Computed effects of mutations in a 94-residue minibinder against Membrane-associated Zn-dependent protease 1 from Pseudomonas

Target, Membrane-associated Zn-dependent protease 1 (possibly one domain of it): MRKKSLSCLAGVALAFGYSMSSSAAPELHLNFHMGGSSGGQSFVGGTLINSGDAPVAHGYVVVTLLDAQCHPLKSVLEHFANIPAGEKLGFRVPINGALKRYRLASVKGFDAEGFEVMAVDDNAELLKGREPADREYCAKAREAVVQRE
Starting minibinder: GSSAELSPQYRQLLDALERFGGSPDDVDKLEEILKNMVGGPPLDEELFELAEQLFDALQELIDVGPKDAEKRAAALARAKAAIAQIKEVLRERQ

Co-folded model of the target and the binder:
């Protein structure tokens, strides 16, 4: 008998809470990306995915350029516009000069009110698992330069 | 400046493309090769666009699985079309 009154109170709270808390939210994913070139112009290109149910109004991608020995050189920022809910966007970060290696350092998205959206790097586990091989490659590249000097 | 000889990365890719028969194992292997190209050296624009198309088709094949035969057939057709074009480009460079 006494437990049935708790059910009535819970029902009222759920009705008000649930209708407001189910608002749409964007979710930005950095998907596949790699270096490219066209007519001698180098770039970093790839795909951004909005897997949420609200648009990503704008944002940017930051690429850190590395030399052939994996030393950081500089960073390049490229803006992108609207990514509607459930849609994809191809991006291209133009690079002056030759592209040797790079790291996609940051992806940021913002909603229409200017708040930062959730962003996920879909490659994070792959790149972490590849880290020992990448370090070995860079060590060999540095060793090869020393031997020529 | 390209030589007649393919890089080890392109050679690995071409070998996988030539063995592709459309099985789930073929899809997984090819997707893994493309994933390992993430953050990698630049492809020219023609190969870059084809690699993006191929990766998208492979992702759809994995996501759909065997349950939706129409969607699977469409994604497989897109993958095979991209594979054929990439093979043509890479063979011309040998």
């Amino acid at each position: 008998m006494r437990k049935k009154s708790l059910s009535c109170l819970a029902g009222v709270a759920l009705a008000f809470g649930y209708s407001m808390s189910s608002s749409a939210a964007p979710e930005l994913h950095l998907n596949f990306h790699m270096g490219g070139s066209s007519g001698g112009q180098s770039f970093v290109g790839g795909t951004l995915i909005n897997s949420g149910d609200a648009p990503v109004a704008h944002g940017y991608v930051v690429v850190t350029l590395l030399d052939a020995q994996c030393h950081p050189l500089k960073s390049v920022l490229e803006h992108f516009a609207n990514i509607p809910a459930g849609e994809k966007l191809g991006f291209r970060v133009p690079i002056n000069g030759a592209l040797k290696r790079y790291r996609l350092a940051s992806v940021k998205g913002f909603d229409a009110e200017g708040f930062e959206v959730m962003a996920v790097d879909d490659n994070a586990e792959l790149l972490k698992g590849r880290e020992p091989a990448d370090r070995e490659y860079c060590a060999k590249a540095r060793e090869a330069v020393v031997q020529r000097e | 400046g390209s030589s007649a000889e393919l890089s080890p990365q392109y050679r690995q890719l071409l070998d996988a493309l030539e063995r592709f028969g459309g099985s789930p194992d073929d899809v997984d292997k090819l997707e893994e090769i493309l994933k390992n190209m993430v953050g990698g050296p630049p492809l020219d624009e023609e190969l870059f666009e084809l690699a993006e198309q191929l990766f998208d088709a492979l992702q759809e094949l994995i996501d759909v699985g065997p349950k939706d035969a129409e969607k699977r057939a469409a994604a497989l057709a897109r993958a095979k079309a991209a594979i054929a074009q990439i093979k043509e480009v890479l063979r011309e460079r040998q």

The structures described here were modelled, and every statement about binding is a computational prediction, not a laboratory measurement. Whether any of these designs binds in reality is unknown.

The modelled site on the target was built mainly from strands. One stretch ran from Asn31 to Ser38 and included Phe32, His33, Met34 and the glycines Gly35 and Gly36. Beside it lay Phe43, Gly45, Gly46 and Thr47, with the positively charged Lys88 and Arg92 nearby. Leu99, Lys100, Arg101 and Tyr102 formed another part of the site, and Asn123, Leu126, Leu127 and Arg130 completed it. The surface therefore combined apolar and aromatic patches, exposed strand backbone and several positive charges.

The starting binder met this surface with the end of its helix 2, the loop that follows, and helix 3. In the loop, Val38 lay against Phe32, His33 and Asn123, Gly39 and Leu43 paired with the target through backbone hydrogen bonds, and Pro42 covered Gly35, Gly36 and Leu99. In helix 3, Phe48 sat against Met34, Phe43 and Gly45, Phe55 lay against Phe32, and Glu49 and Asp56 formed salt bridges with Arg92 and Lys88. Each trial below was compared with the running best, and its mutations were carried forward only if predicted binding improved.

Trial 1 made the mutation Pro41Ile in the binder's loop. Pro41 had no lasting contact with the target. Computed binding went down, and the starting design remained the running best. The model did not place Ile41 reliably, so the contacts do not account for the result. One possibility is that the loop lost some of the stiffness that proline provides.

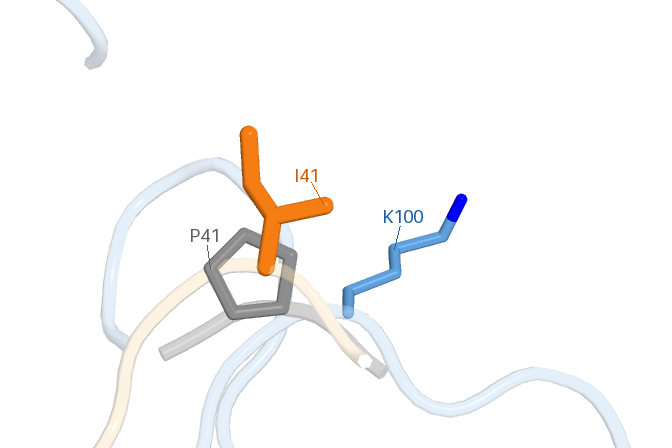
Close-up of Pro41Ile, with the old side chain in gray, the new one in orange and target residue Lys100 in blue. These views use one predicted model apiece and draw its polar contacts as dashes; the discussion ignores those that don't recur across predictions.

Trial 2 made the mutation Asp44Pro, at the end of the same loop just before helix 3. Asp44 had made only slight contact with the target's Ser37. Predicted binding was greatly improved, and Pro44 was carried forward. Its contact with Ser37 was as slight as before, so the gain did not come from a visible new interaction. Proline restricts the backbone, and it may have helped hold the loop in its binding shape.

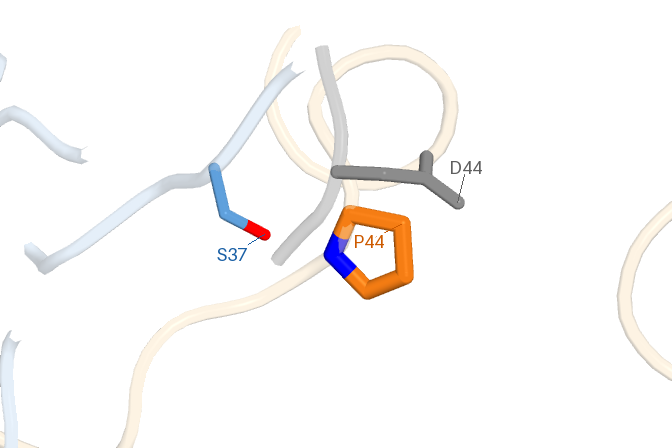
Close-up of Asp44Pro beside target residue Ser37.

Trial 3 made the mutation Phe55Asn in helix 3, where the phenylalanine ring had rested against the target's Phe32. The modelled interaction became weaker, and Phe55 was kept. Asn55 gained a hydrogen bond to Asn31 and still touched Phe32. The likely reason is that a small polar side chain offers an aromatic neighbor less apolar surface than phenylalanine does, and the added hydrogen bond did not make up for it.

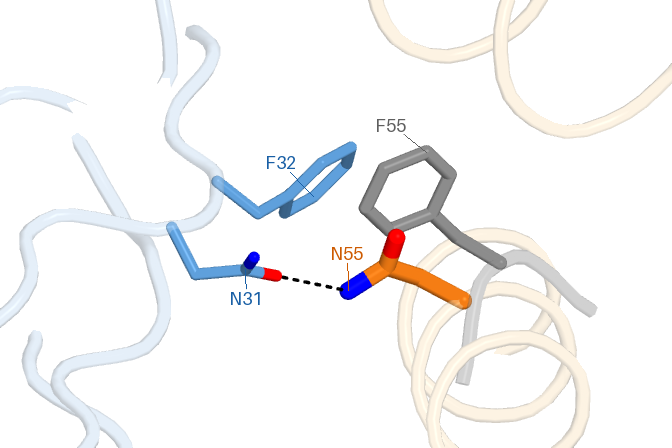
Close-up of Phe55Asn with target residues Asn31 and Phe32.

Trial 4 made the mutation Leu34Tyr in helix 2. Leu34 had only grazed the target's Phe32. Computed binding fell sharply, so the running best was unchanged. Tyr34 did lie more fully against Phe32, but a backbone hydrogen bond from the binder's Gly39 to the target's Tyr102 disappeared. The bulkier tyrosine may have gained its own contact at the expense of the nearby loop's position.

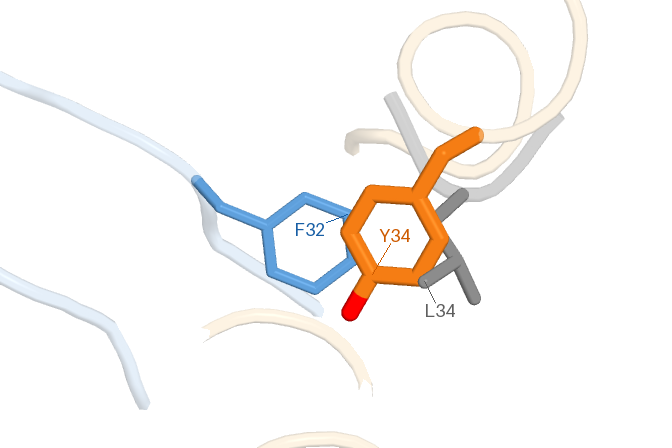
Close-up of Leu34Tyr with target residue Phe32.

Trial 5 made the mutation Glu45Tyr at the start of helix 3. Glu45 shared a backbone hydrogen bond with the target's Ser37, formed another hydrogen bond to Ser38, and lay against Ser38 and Phe43. Predicted binding was essentially unchanged, and Glu45 stayed in the running best. Tyr45 kept the backbone pairing and the contacts with Ser38 and Phe43, but not the hydrogen bond to Ser38. The retained contacts probably explain why so little changed.

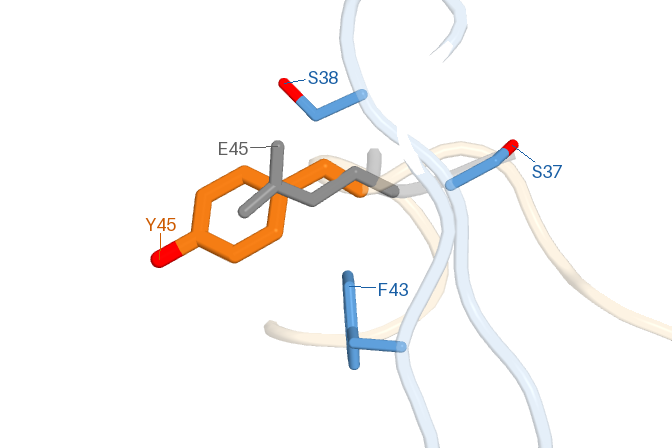
Close-up of Glu45Tyr with target residues Ser37, Ser38 and Phe43.

Trial 6 combined Gly39Leu/Asp56Glu. Gly39, in the loop, had made backbone hydrogen bonds with the target's His33 and Tyr102, while Asp56, in helix 3, had formed a salt bridge with Lys88. The modelled interaction became much weaker, and neither mutation was carried forward. Leu39 lay against Leu127 and Arg130 instead, and its backbone hydrogen bonds were gone. The backbone hydrogen bonds from Asn36 and Val38 to Arg130 were lost too, as was Val38's contact with Phe32, though Val38 now touched Tyr102. Glu56 had no lasting contact. A side chain at position 39 may have been too large for the loop to keep its close approach, but this trial alone could not separate the two mutations.

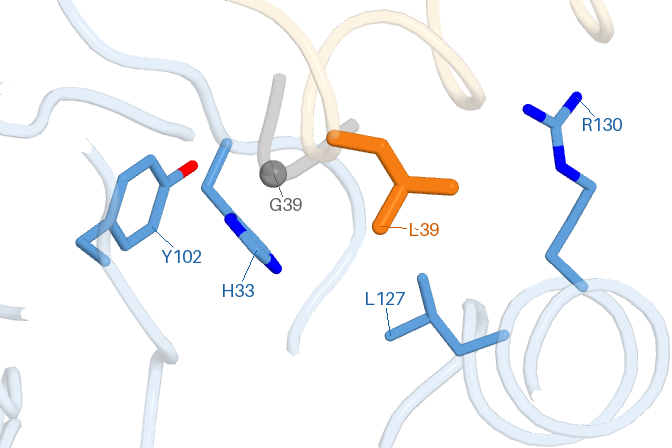
Close-up of Gly39Leu from the Gly39Leu/Asp56Glu pair, with target residues His33, Tyr102, Leu127 and Arg130.

Trial 7 tested Asp56Glu alone, against the same running best. As before, the residue being replaced formed a salt bridge with the target's Lys88. This time predicted binding was about the same, and Asp56 was retained. Glu56 only brushed Lys88, while the binder's Lys35 gained a hydrogen bond to Asn123. Glutamate keeps the negative charge, which may be why the change was tolerated. The comparison also suggests that most of the loss in trial 6 came from Gly39Leu.

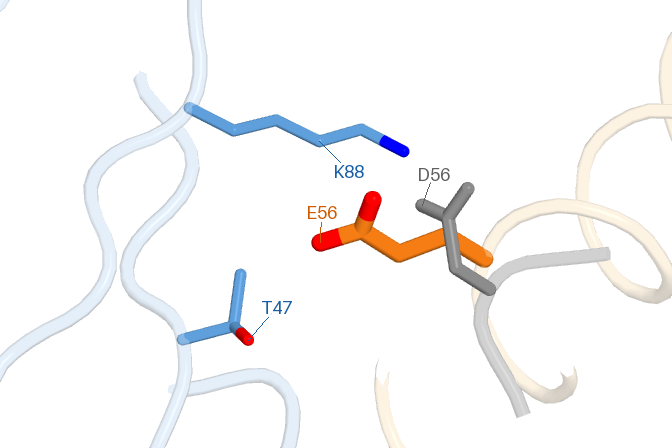
Close-up of Asp56Glu with target residues Thr47 and Lys88.

Trial 8 made the mutation Phe48Ile in helix 3. Phe48 had reached several target residues at once: Met34, Gly35, Phe43, Gly45 and Arg92. Computed binding dropped by a large margin, and the phenylalanine was kept. Ile48 stayed in firm contact only with Met34, and the binder's Pro42 lost its contact with Gly35. Isoleucine is apolar but smaller and not aromatic, so it probably could not cover the same area.

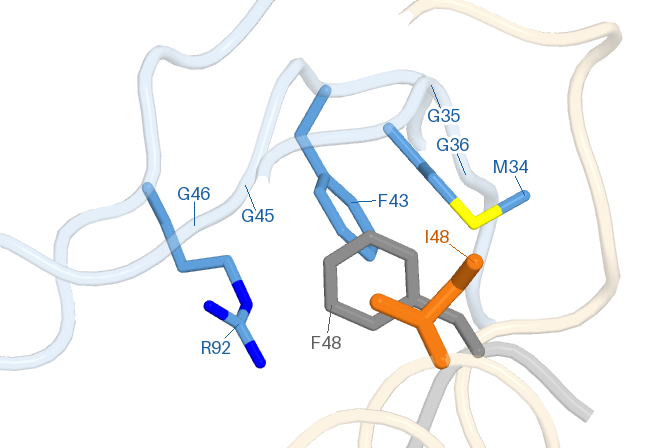
Close-up of Phe48Ile with target residues Met34, Gly35, Gly36, Phe43, Gly45, Gly46 and Arg92.

Trial 9 made the mutation Lys35Ala in helix 2, where the lysine had only slight contact with the target's Leu126. Predicted binding was greatly reduced, leaving the running best as it was. Ala35 touched Leu126 just as lightly. The one other recorded loss was Val38's contact with Phe32, which seems a small change for so large an effect. The contacts therefore leave the result mostly unexplained, although alanine does remove both the length and the positive charge of lysine.

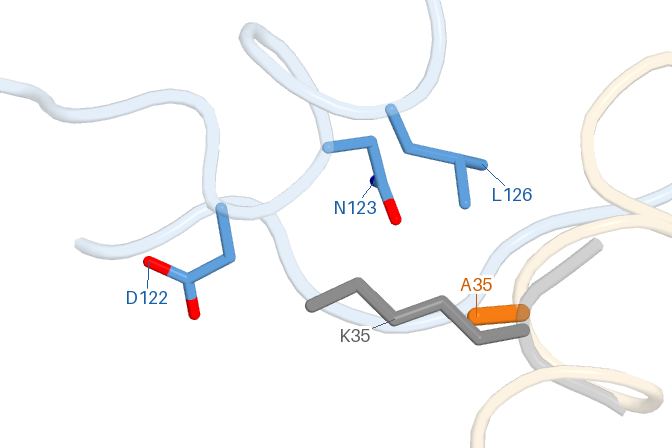
Close-up of Lys35Ala with target residues Asp122, Asn123 and Leu126.

Trial 10 made the mutation Val38Ile in the loop. Val38 lay against the target's Phe32, His33 and Asn123, and its backbone formed a hydrogen bond to Arg130. With isoleucine, computed binding went up, and Ile38 joined Pro44 in the running best. All the earlier contacts remained, and a new one formed with Leu127. The slightly larger apolar side chain probably filled this mostly apolar pocket better.

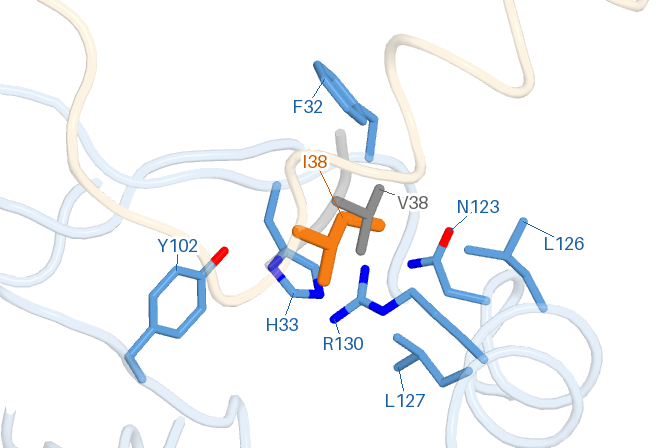
Close-up of Val38Ile with target residues Phe32, His33, Tyr102, Asn123, Leu126, Leu127 and Arg130.

Trial 11 combined Gly40Asp/Leu43Ser, both in the loop. Gly40 had made slight contact with the target's Lys100, Arg101 and Tyr102. Leu43 had lain against Met34 while its backbone paired with Gly35 and Ser37. The pair left the modelled interaction much weaker, and neither mutation was kept. Asp40 formed a salt bridge with Arg101, and Ser43 kept the backbone pairing but lost Met34. Elsewhere, Ile38 lost Phe32, and Phe48 lost Gly35 and Gly36. The small polar serine offers little to apolar Met34, which may have contributed, but the separate effects of the two mutations are unknown.

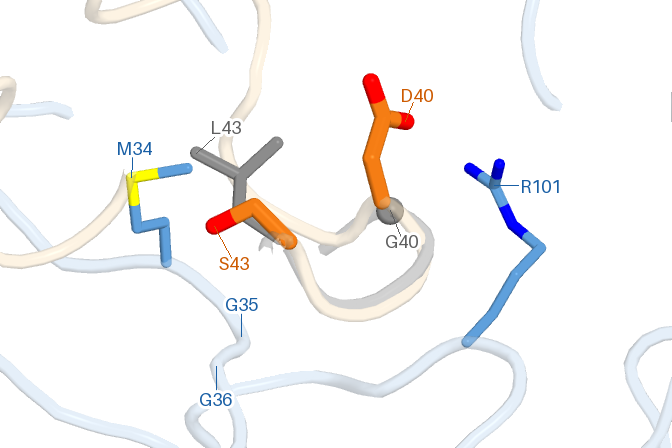
Close-up of Gly40Asp/Leu43Ser with target residues Met34, Gly35, Gly36 and Arg101.

Trial 12 combined Glu52Phe/Glu92Ala. Glu52, in helix 3, had only skimmed the target's Met34, Gly45 and Gly46. Glu92, in helix 4, had no lasting contact with the target. Predicted binding was improved, and both mutations were carried forward. Phe52 lay against Phe32, His33, Met34 and Gly46, whereas Ala92 remained clear of the target. The new aromatic contact is the more likely source of the gain, since phenylalanine suits this apolar patch better than a charged glutamate, but the mutations were not tested apart.

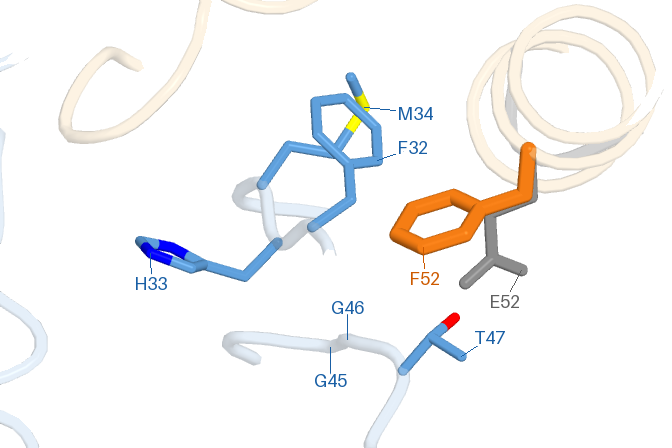
Close-up of Glu52Phe from the Glu52Phe/Glu92Ala pair, with target residues Phe32, His33, Met34, Gly45, Gly46 and Thr47.

Trial 13 combined Pro42Ser/Pro44Lys in the loop. Pro42 covered the target's Gly35, Gly36 and Leu99, and Pro44 made its slight contact with Ser37. Computed binding went down, and both prolines stayed. Ser42 still met the two glycines but no longer Leu99, while Lys44 touched Ser37 as lightly as proline had. Serine's smaller, polar side chain is a poorer partner for Leu99, and losing two prolines may also have loosened the loop. The trial does not show which change mattered more.

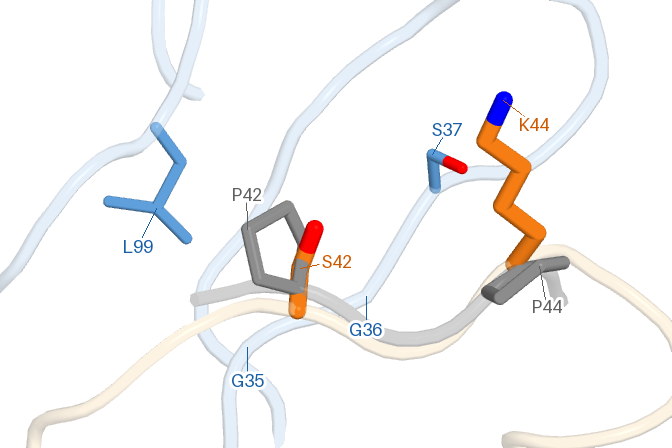
Close-up of Pro42Ser/Pro44Lys with target residues Gly35, Gly36, Ser37 and Leu99.

Trial 14 made the mutation Asn36Leu near the end of helix 2. The backbone of Asn36 had formed a hydrogen bond to the target's Arg130. Predicted binding was reduced by a large amount, so Asn36 was retained. Leu36 barely met Arg130, and the hydrogen bond was gone. Nearby, Met37 lost Met34, Ile38 lost Leu127, and the backbone pairing of Gly39 with Tyr102 was broken, while Phe55 gained contact with Asn31. Because the lost hydrogen bond came from the backbone, the asparagine side chain was not its direct source. Placing an apolar leucine beside a charged arginine may instead have shifted this segment.

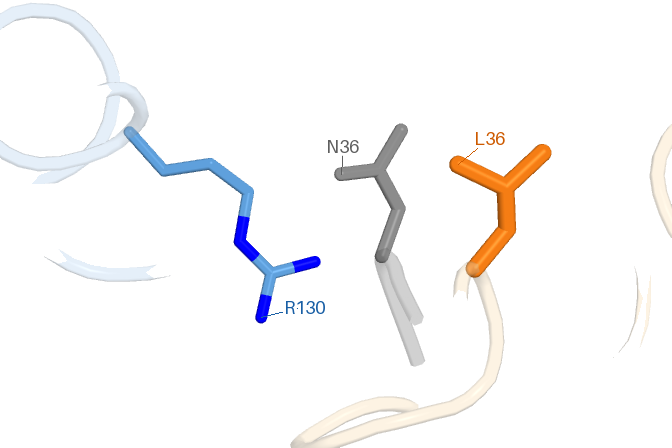
Close-up of Asn36Leu with target residue Arg130.

Trial 15 made the mutation Leu43Ile in the loop. Leu43 lay against the target's Met34, with its backbone paired to Gly35 and Ser37. The modelled interaction was neither clearly stronger nor clearly weaker, and Leu43 was kept. Ile43 preserved all of these contacts, and the only recorded loss was Phe48's contact with Gly36. Leucine and isoleucine are similar in size and both apolar, which fits the result.

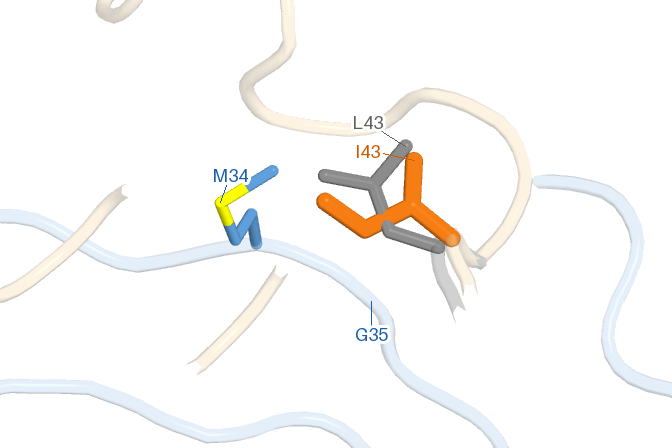
Close-up of Leu43Ile with target residues Met34 and Gly35.

The overall best was the design from trial 12, which carried Asp44Pro, Val38Ile and Glu52Phe/Glu92Ala. Its predicted binding was far better than that of the starting design, and its interface was modelled with confidence.

Final minibinder: GSSAELSPQYRQLLDALERFGGSPDDVDKLEEILKNMIGGPPLPEELFELAFQLFDALQELIDVGPKDAEKRAAALARAKAAIAQIKEVLRARQ

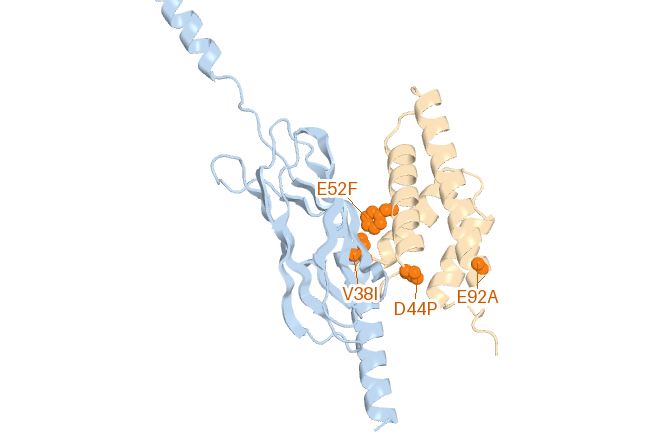
The whole final complex, with the target in pale blue, the binder in pale orange and the side chains that differ from the start shown as orange spheres.

Taken together, the predictions favored a binder that covers the target's Phe32 to Gly36 strand and the neighboring Phe43 to Gly46 region with apolar side chains. Position 48 called for a large aromatic residue, and isoleucine was a poor substitute. Phenylalanine was also preferred to asparagine at position 55, and it probably helped at position 52, although that mutation came with Glu92Ala. At position 38, isoleucine was favored over valine. Position 43 accepted leucine or isoleucine against Met34, while serine was seen only in a losing pair.

The loop also appeared to depend on its shape. Proline was strongly favored over aspartate at position 44 and preferred to isoleucine at position 41. Replacing the prolines at 42 and 44 together was unfavorable. Glycine at position 39 was probably important for close backbone pairing. At the end of helix 2, the predictions favored keeping Leu34, Lys35 and Asn36, although the reason for Lys35 remained unclear.

Negative charge suited the area near Lys88 and Arg92. Glu49 faced Arg92 throughout, though it was never varied, and position 56 accepted either aspartate or glutamate. Position 45 was tolerant, with glutamate and tyrosine predicted to perform about equally. The main things to avoid were shrinking the aromatic contacts, placing small polar residues against apolar ones, and adding bulk where the loop approaches closely. A new contact was not enough by itself: Tyr34 and Asn55 each gained one, yet both were predicted to weaken binding.